Fitting a nanobody to adenosylmethionine decarboxylase

This site on adenosylmethionine decarboxylase, from the Bacteroidota/Chlorobiota group, poses a mixed chemical problem. An acid-rich helix lies beside a strand bearing aromatic rings and a lysine, so a binder must accommodate charge, hydrogen bonding and oily surface together. Every structure and outcome here is computed, and none is measured.

Target: MMNKYSLIFEMCHCKKHNLYDNQLVEKLFTDMLKSSGFTVITTMKHDFEPQGLTFVAILSESHALVHSYPEENRLSIDIYTCSDPDKLENFIELATHEFEPEKYFFKVLDRNRLVDE

Starting nanobody: EVQLVESGGGVVQPGGSLRLSCAASGSTSGINAMAWYRQAPGKQRELVALITRTGVIKSADSVKGRFTISRVNAKDTVYLQMNSLRPEDTALYYCYMGEIRPTYIEDYWGQGTLVTVSS

This is the structural model for those sequences.
Amino acid sequence: MMNKYSLIFEMCHCKKHNLYDNQLVEKLFTDMLKSSGFTVITTMKHDFEPQGLTFVAILSESHALVHSYPEENRLSIDIYTCSDPDKLENFIELATHEFEPEKYFFKVLDRNRLVDE
Amino acid sequence: EVQLVESGGGVVQPGGSLRLSCAASGSTSGINAMAWYRQAPGKQRELVALITRTGVIKSADSVKGRFTISRVNAKDTVYLQMNSLRPEDTALYYCYMGEIRPTYIEDYWGQGTLVTVSS
Repeated sequence: MMNKYSLIFEMCHCKKHNLYDNQLVEKLFTDMLKSSGFTVITTMKHDFEPQGLTFVAILSESHALVHSYPEENRLSIDIYTCSDPDKLENFIELATHEFEPEKYFFKVLDRNRLVDE
Repeated sequence: EVQLVESGGGVVQPGGSLRLSCAASGSTSGINAMAWYRQAPGKQRELVALITRTGVIKSADSVKGRFTISRVNAKDTVYLQMNSLRPEDTALYYCYMGEIRPTYIEDYWGQGTLVTVSS
């Protein structure tokens, strides 16, 4: 059976990095995806006025996205993957240490089980 | 309850080496990230090196090529091999371990082991 996992991940009141810098957020997000074992195929973004970013990466096995809320020092992250869920674990570990949120929440959903359970 | 016990700190001359170790005691359900942080007097605590459960490593630029982090998962133990030590490496070194749960990460911190690099 092919893996189908979704990560919902919120980092709140991040103590590191200037989240108003959209290019920095793009770079850090992309670097963490690659370090976690994902292969990034292409990306898209939208810069919001007066601030904020939506950044999407198409991965070889799916997709990932981040929404930034710099005024709250907050990042909202979704990752869908058909590959090894250890990559999601790696991403969470790297991200929490990179951004140092005061609070965070994540949930990994096994999409194969959502209908049958 | 999980407690982290560091060892291996001490006084060493510039250019010398030290090996820090840290082991979790008590019951764990599975350690994910392990890391070393350091804090010099009057400075903020900073990440030195981190290693994920599957072996992905992130190190501070200031220690790349000199410090090596490693872990033995069966023992819930993390090591920091510190080579070519410099006076600016003087700091209190803290062990960190995190456990990922379905809905949260539980963070554990050691009390610190002092490393002094002086001639």

Numbering runs sequentially along each chain, without an antibody scheme. Every swap is in the binder, and each candidate is built on and compared with the reference, the best design so far.

1. Q: Leu50 in CDR2 packs against the target's His97. Does Leu50Glu improve predicted affinity? A: No, it is far poorer, and no reliable binding pose emerges. A charge probably fits badly where a hydrocarbon meets the histidine ring.

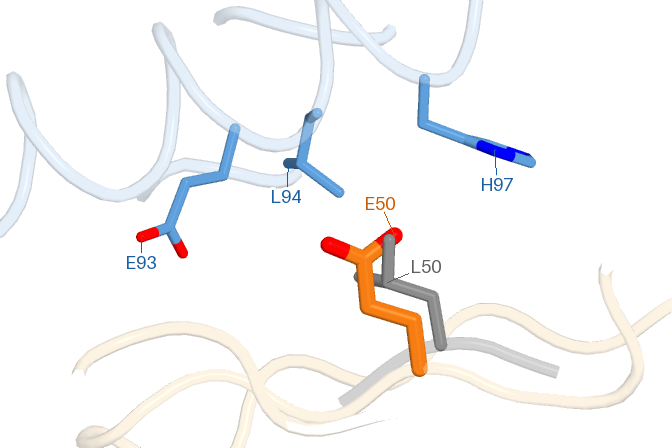
Leu50Glu near the target's Glu93, Leu94 and His97, with the old side chain gray, the new one orange and target residues blue. Throughout, dashed lines are the polar contacts of just the one model drawn; the text counts only contacts that most of the models share.

2. Q: Asn32 in CDR1 hydrogen-bonds to the target's Glu89 and rests on Glu93. What is the computed verdict on Asn32His? A: Detrimental. The binder's placement becomes uncertain, perhaps because a ring is awkward in the space a small amide fills.

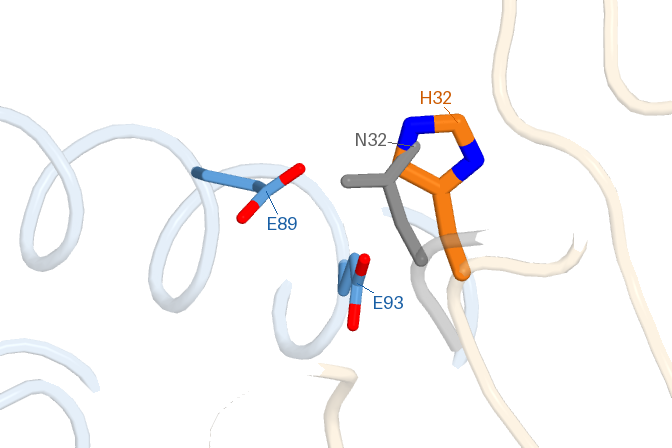
Asn32His beside the target's Glu89 and Glu93.

3. Q: Tyr96, at the base of CDR3, leans on the target's His97. Would Tyr96Pro make a stronger or weaker predicted binder? A: Much weaker, it seems, with no dependable pose. Proline removes the aromatic ring and may also distort the strand leading into the loop.

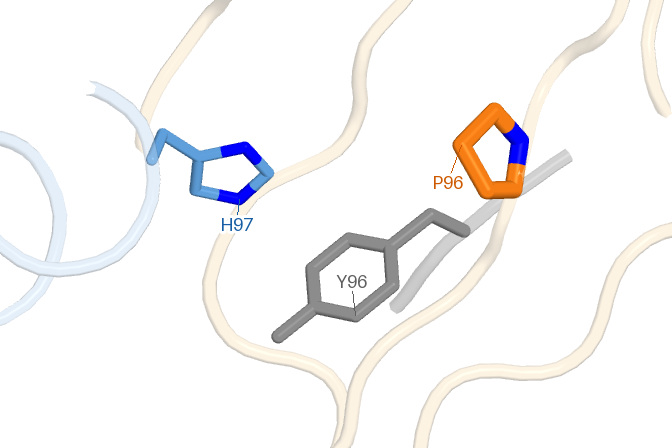
Tyr96Pro with the target's His97.

4. Q: Asn32 meets the target's Glu89 and Glu93, while Ile105 in CDR3 packs on the target's Tyr104 and forms a backbone hydrogen bond with it. Is Asn32Gln/Ile105Ser predicted to be better, worse or tied? A: Far worse, and the complex is poorly defined. Serine gives up oily bulk and glutamine lengthens the amide; either could be responsible.

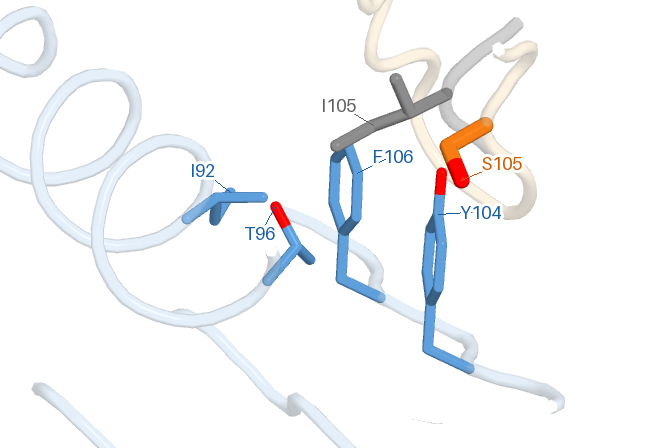
Ile105Ser, laid onto the reference pose, with the target's Ile92, Thr96, Tyr104 and Phe106.

5. Q: Ile100 in CDR3 lies against the target's Glu93 and Phe106. Is Ile100Leu harmful or helpful to the modelled complex? A: Very helpful, and it becomes the reference. Leu100 keeps Phe106 and trades Glu93 for Glu89. The binder's Thr103 gains a backbone-to-backbone hydrogen bond with the target's Phe106, its Tyr104 meets the target's Tyr104, and its Lys58 reaches the target's Leu94. Moving the side-chain branch outward probably lets the loop settle along the target strand.

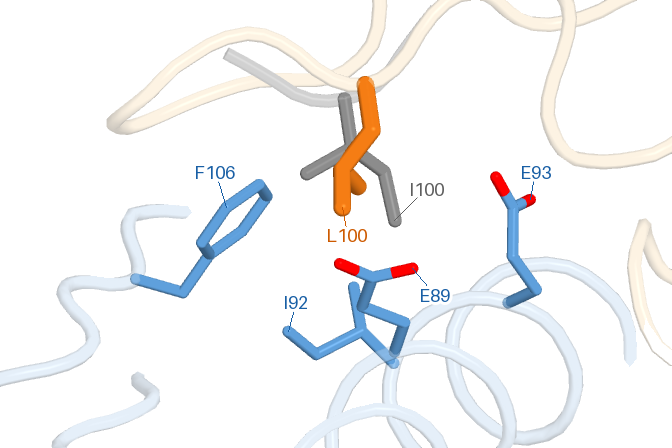
Ile100Leu among the target's Glu89, Ile92, Glu93 and Phe106.

6. Q: Leu50 touches the target's His97, and the binder's CDR3 Tyr104 touches the target's Tyr104. Does Leu50Gln/Tyr104Val raise predicted affinity? A: No, it falls sharply, leaving no trustworthy pose. A polar residue at 50 again accompanies a loss, though the missing tyrosine ring may matter too.

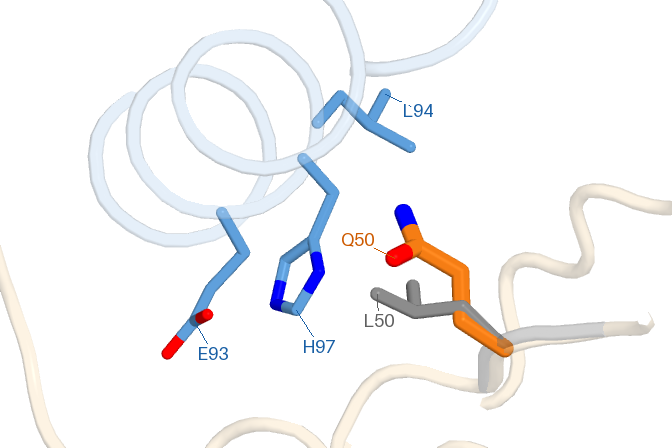
Leu50Gln, laid onto the reference pose, with the target's Glu93, Leu94 and His97.

7. Q: Pro102 in CDR3 only grazes the target's Phe106 and Lys107. What is the computed verdict on Pro102Asp? A: Beneficial, so it joins Leu100 in the reference. Asp102 packs against the target's Lys107 and forms a salt bridge with it, the likely source of the gain. The binder's Ile31 and Leu100 pick up the target's Glu89 and Ile92 respectively, while Asn32 loses its contacts.

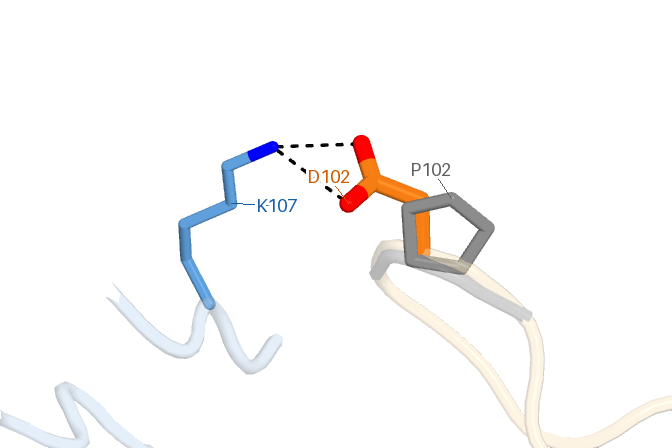
Pro102Asp beside the target's Lys107.

8. Q: Thr52 in CDR2 hydrogen-bonds to and packs on the target's Asn90, and Tyr96 rests on its His97. Would Thr52Val/Tyr96Leu be a stronger or weaker predicted binder? A: Weaker, it seems. Val52 touches the target's Asn90 and Glu93 but has no hydroxyl for the hydrogen bond, and Leu96 hardly reaches His97. Either loss could account for the decline.

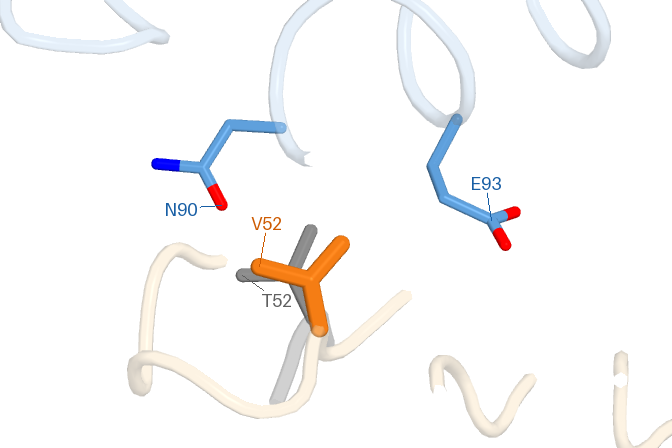
Thr52Val with the target's Asn90 and Glu93.

9. Q: Glu106 in CDR3 has no lasting contact with the target. Is Glu106Lys predicted to be better, worse or tied? A: Tied, and the reference stays. The lysine finds no steady partner either, which probably explains why reversing this charge matters so little.

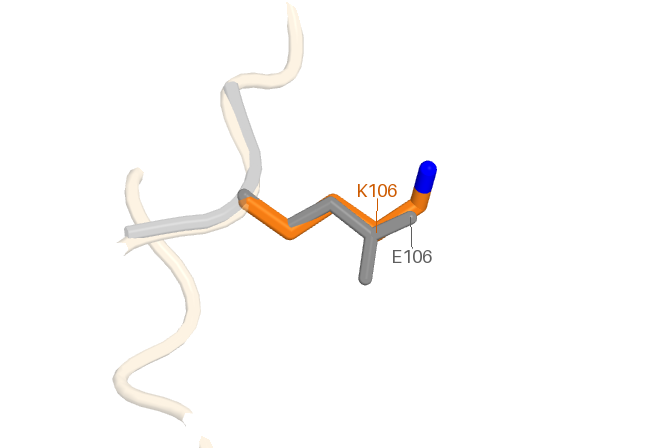
Glu106Lys, with no target residue near enough to draw.

10. Q: Tyr96 packs on the target's His97. Is Tyr96Glu harmful or helpful to the modelled complex? A: Very harmful; the binder cannot be placed with confidence. In these surroundings, trading a ring for a negative charge probably unsettles the patch facing the histidine.

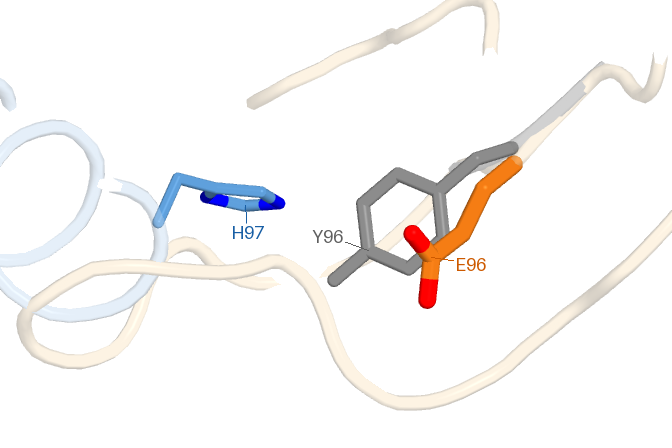
Tyr96Glu, laid onto the reference pose, with the target's His97.

11. Q: Ala33 in CDR1 sits against the target's Glu93, while Thr54 in CDR2 touches its Asp86 and hydrogen-bonds to Asn90. Does Ala33Lys/Thr54Lys improve predicted affinity? A: No, it is far poorer, with no convincing pose. Despite the nearby acids, long lysines may crowd these close contacts, though neither swap is tested alone.

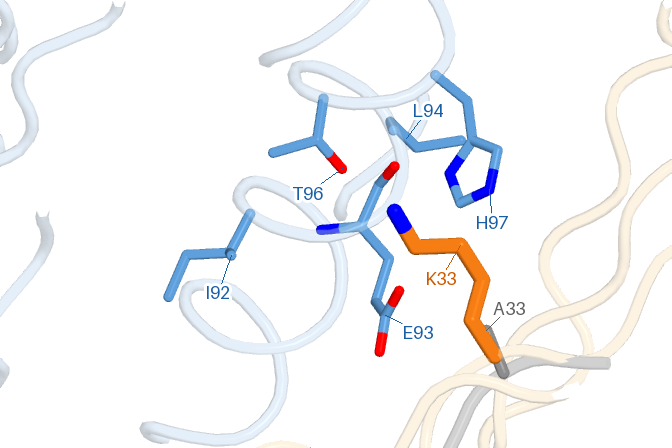
Ala33Lys, laid onto the reference pose, with the target's Ile92, Glu93, Leu94, Thr96 and His97.

12. Q: Ala33 touches the target's Glu93, and Thr103 in CDR3 packs on its Phe105 and pairs backbones with Phe106. What is the computed verdict on Ala33Gly/Thr103Ile? A: Neutral, so neither is kept. Gly33 only brushes Glu93, but other binder residues move in on it. Ile103 preserves threonine's contacts, plausibly because both are branched near the backbone and suit a strand.

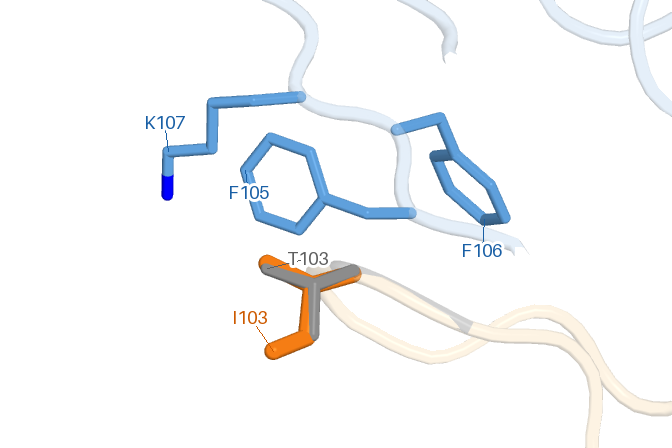
Thr103Ile along the target's Phe105, Phe106 and Lys107.

13. Q: Tyr96 meets the target's His97, and Arg101 in CDR3 skims its Phe106. Would Tyr96Phe/Arg101Lys be a stronger or weaker predicted binder? A: Neither; it seems equivalent and is not adopted. Phe96 still packs on the histidine, suggesting the tyrosine hydroxyl is dispensable. Lys101 keeps both the positive charge and the faint contact.

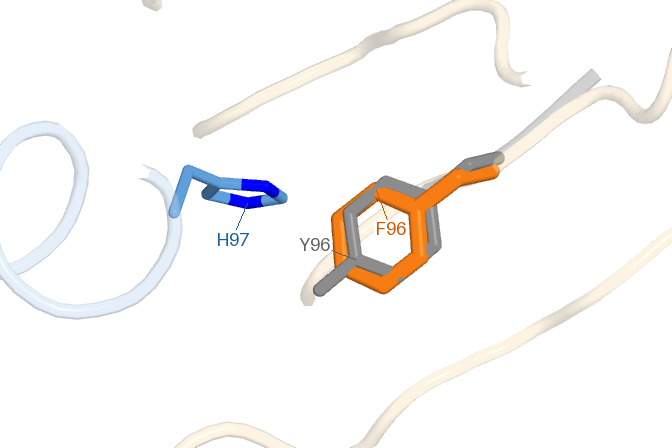
Tyr96Phe against the target's His97.

14. Q: Thr52 both packs on and hydrogen-bonds to the target's Asn90. Is Thr52Ser predicted to be better, worse or tied? A: Worse. Ser52 retains the hydrogen bond but loses the packing, so threonine's methyl group appears to contribute.

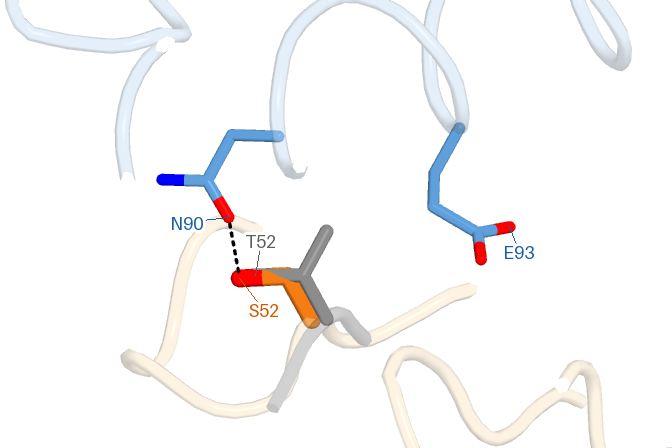
Thr52Ser with the target's Asn90 and Glu93.

15. Q: Arg101 makes only glancing contact with the target's Phe106. Is Arg101Ile harmful or helpful to the modelled complex? A: Very harmful, and no clear pose survives. The contacts do not explain this. Since lysine is tolerated, positive charge or an effect on loop shape may matter.

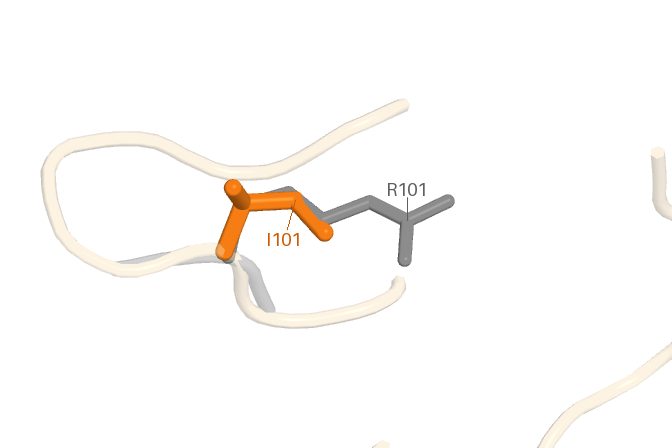
Arg101Ile, with no target residue within drawing range.

16. Q: Arg53 in CDR2 forms salt bridges with the target's Asp86 and Glu89. Ile105 nestles among the target's Ile92, Thr96, Tyr104 and Phe106. Does Arg53Leu/Ile105Phe raise predicted affinity? A: No, it drops steeply, and the docking is unreliable. Leucine cannot pair with the acids and phenylalanine may overfill its hollow, but their effects cannot be separated.

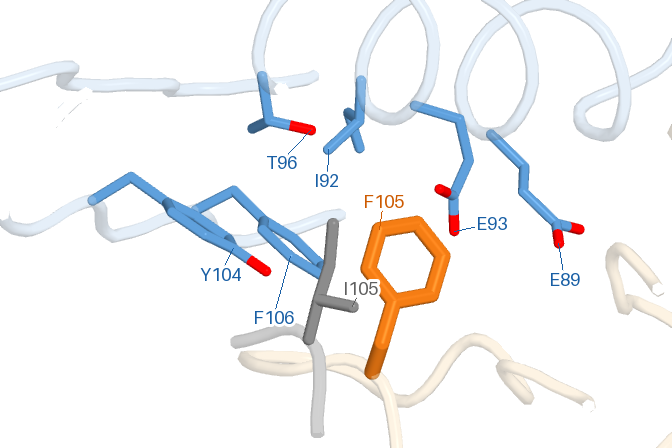
Ile105Phe among the target's Glu89, Ile92, Glu93, Thr96, Tyr104 and Phe106.

17. Q: Tyr96 lies on the target's His97. What is the computed verdict on Tyr96Gly? A: Strongly detrimental, with the pose left unresolved. Glycine offers the histidine no side chain and may loosen the base of CDR3.

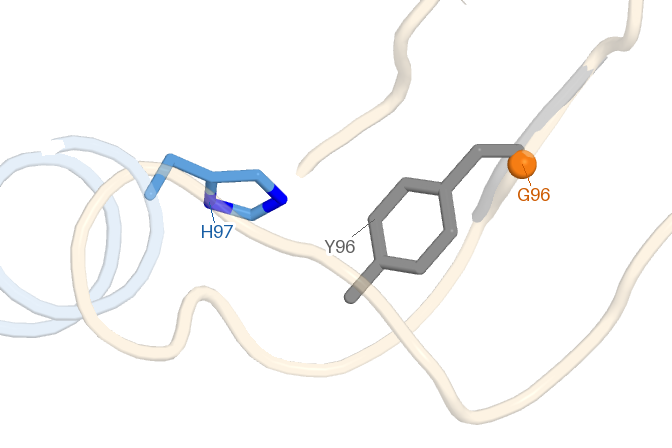
Tyr96Gly, laid onto the reference pose, with the target's His97.

18. Q: Tyr96 packs on the target's His97, while Asp107 in CDR3 has no stable target contact. Would Tyr96Glu/Asp107Lys be a stronger or weaker predicted binder? A: Stronger, it seems, and it becomes the reference. Glu96 hydrogen-bonds to the target's His97, which the binder's Lys107 just brushes. In the framework, Leu47 gains packing on that histidine and Tyr37 loses its hydrogen bond to it. Because Tyr96Glu alone fares so badly on the same reference, Asp107Lys makes the difference, probably by replacing a repelling neighbor with a compensating charge. Asp107Lys is not tested by itself.

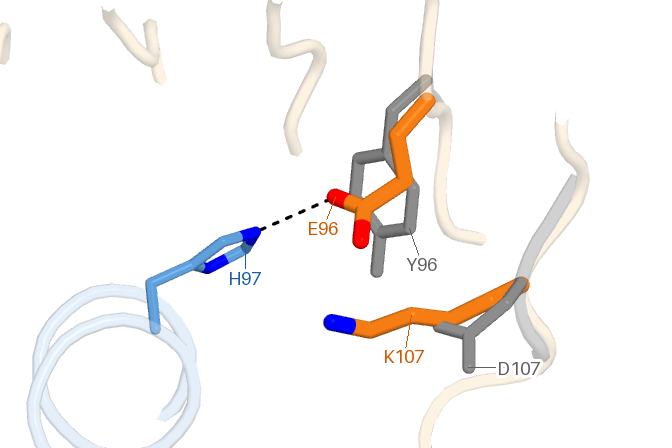
Tyr96Glu/Asp107Lys beside the target's His97.

The best design overall carries Tyr96Glu/Ile100Leu/Pro102Asp/Asp107Lys. It has a confidently modelled interface and is predicted to bind far better than the starting nanobody.

Final nanobody: EVQLVESGGGVVQPGGSLRLSCAASGSTSGINAMAWYRQAPGKQRELVALITRTGVIKSADSVKGRFTISRVNAKDTVYLQMNSLRPEDTALYYCEMGELRDTYIEKYWGQGTLVTVSS

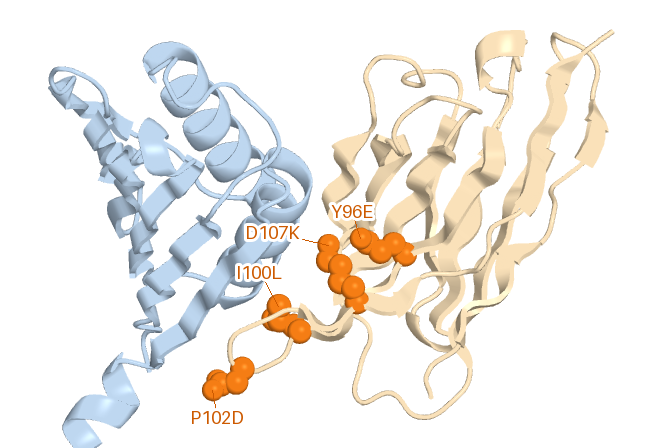
The whole final complex, with the target pale blue, the binder pale orange and side chains that differ from the start as orange spheres.

What does this target want? Along its strand, the predictions favor a closely fitted CDR3: leucine at binder position 100 against the target's Phe106, aspartate at 102 for the target's Lys107, and threonine or possibly isoleucine at 103 beside the backbone pairing. The binder's Tyr104 and Ile105 complete this patch, although they are changed only alongside other swaps.

Along the helix, the favored designs keep the binder's Arg53 facing the target's Asp86 and Glu89, Thr52 and Thr54 at its Asn90, Lys58 at its Glu98, and compact residues at 32 and 33 near its Glu93. For the target's His97, they favor leucine at binder position 50 and, at 96, either an aromatic ring or, better, glutamate accompanied by lysine at 107.

The predictions argue against polar residues at binder position 50, histidine at 32, serine at 52, isoleucine at 101, the lysine pair at 33 and 54, and proline, glycine or an uncompensated glutamate at 96. A new charge seems to help when it has both room and a suitable partner.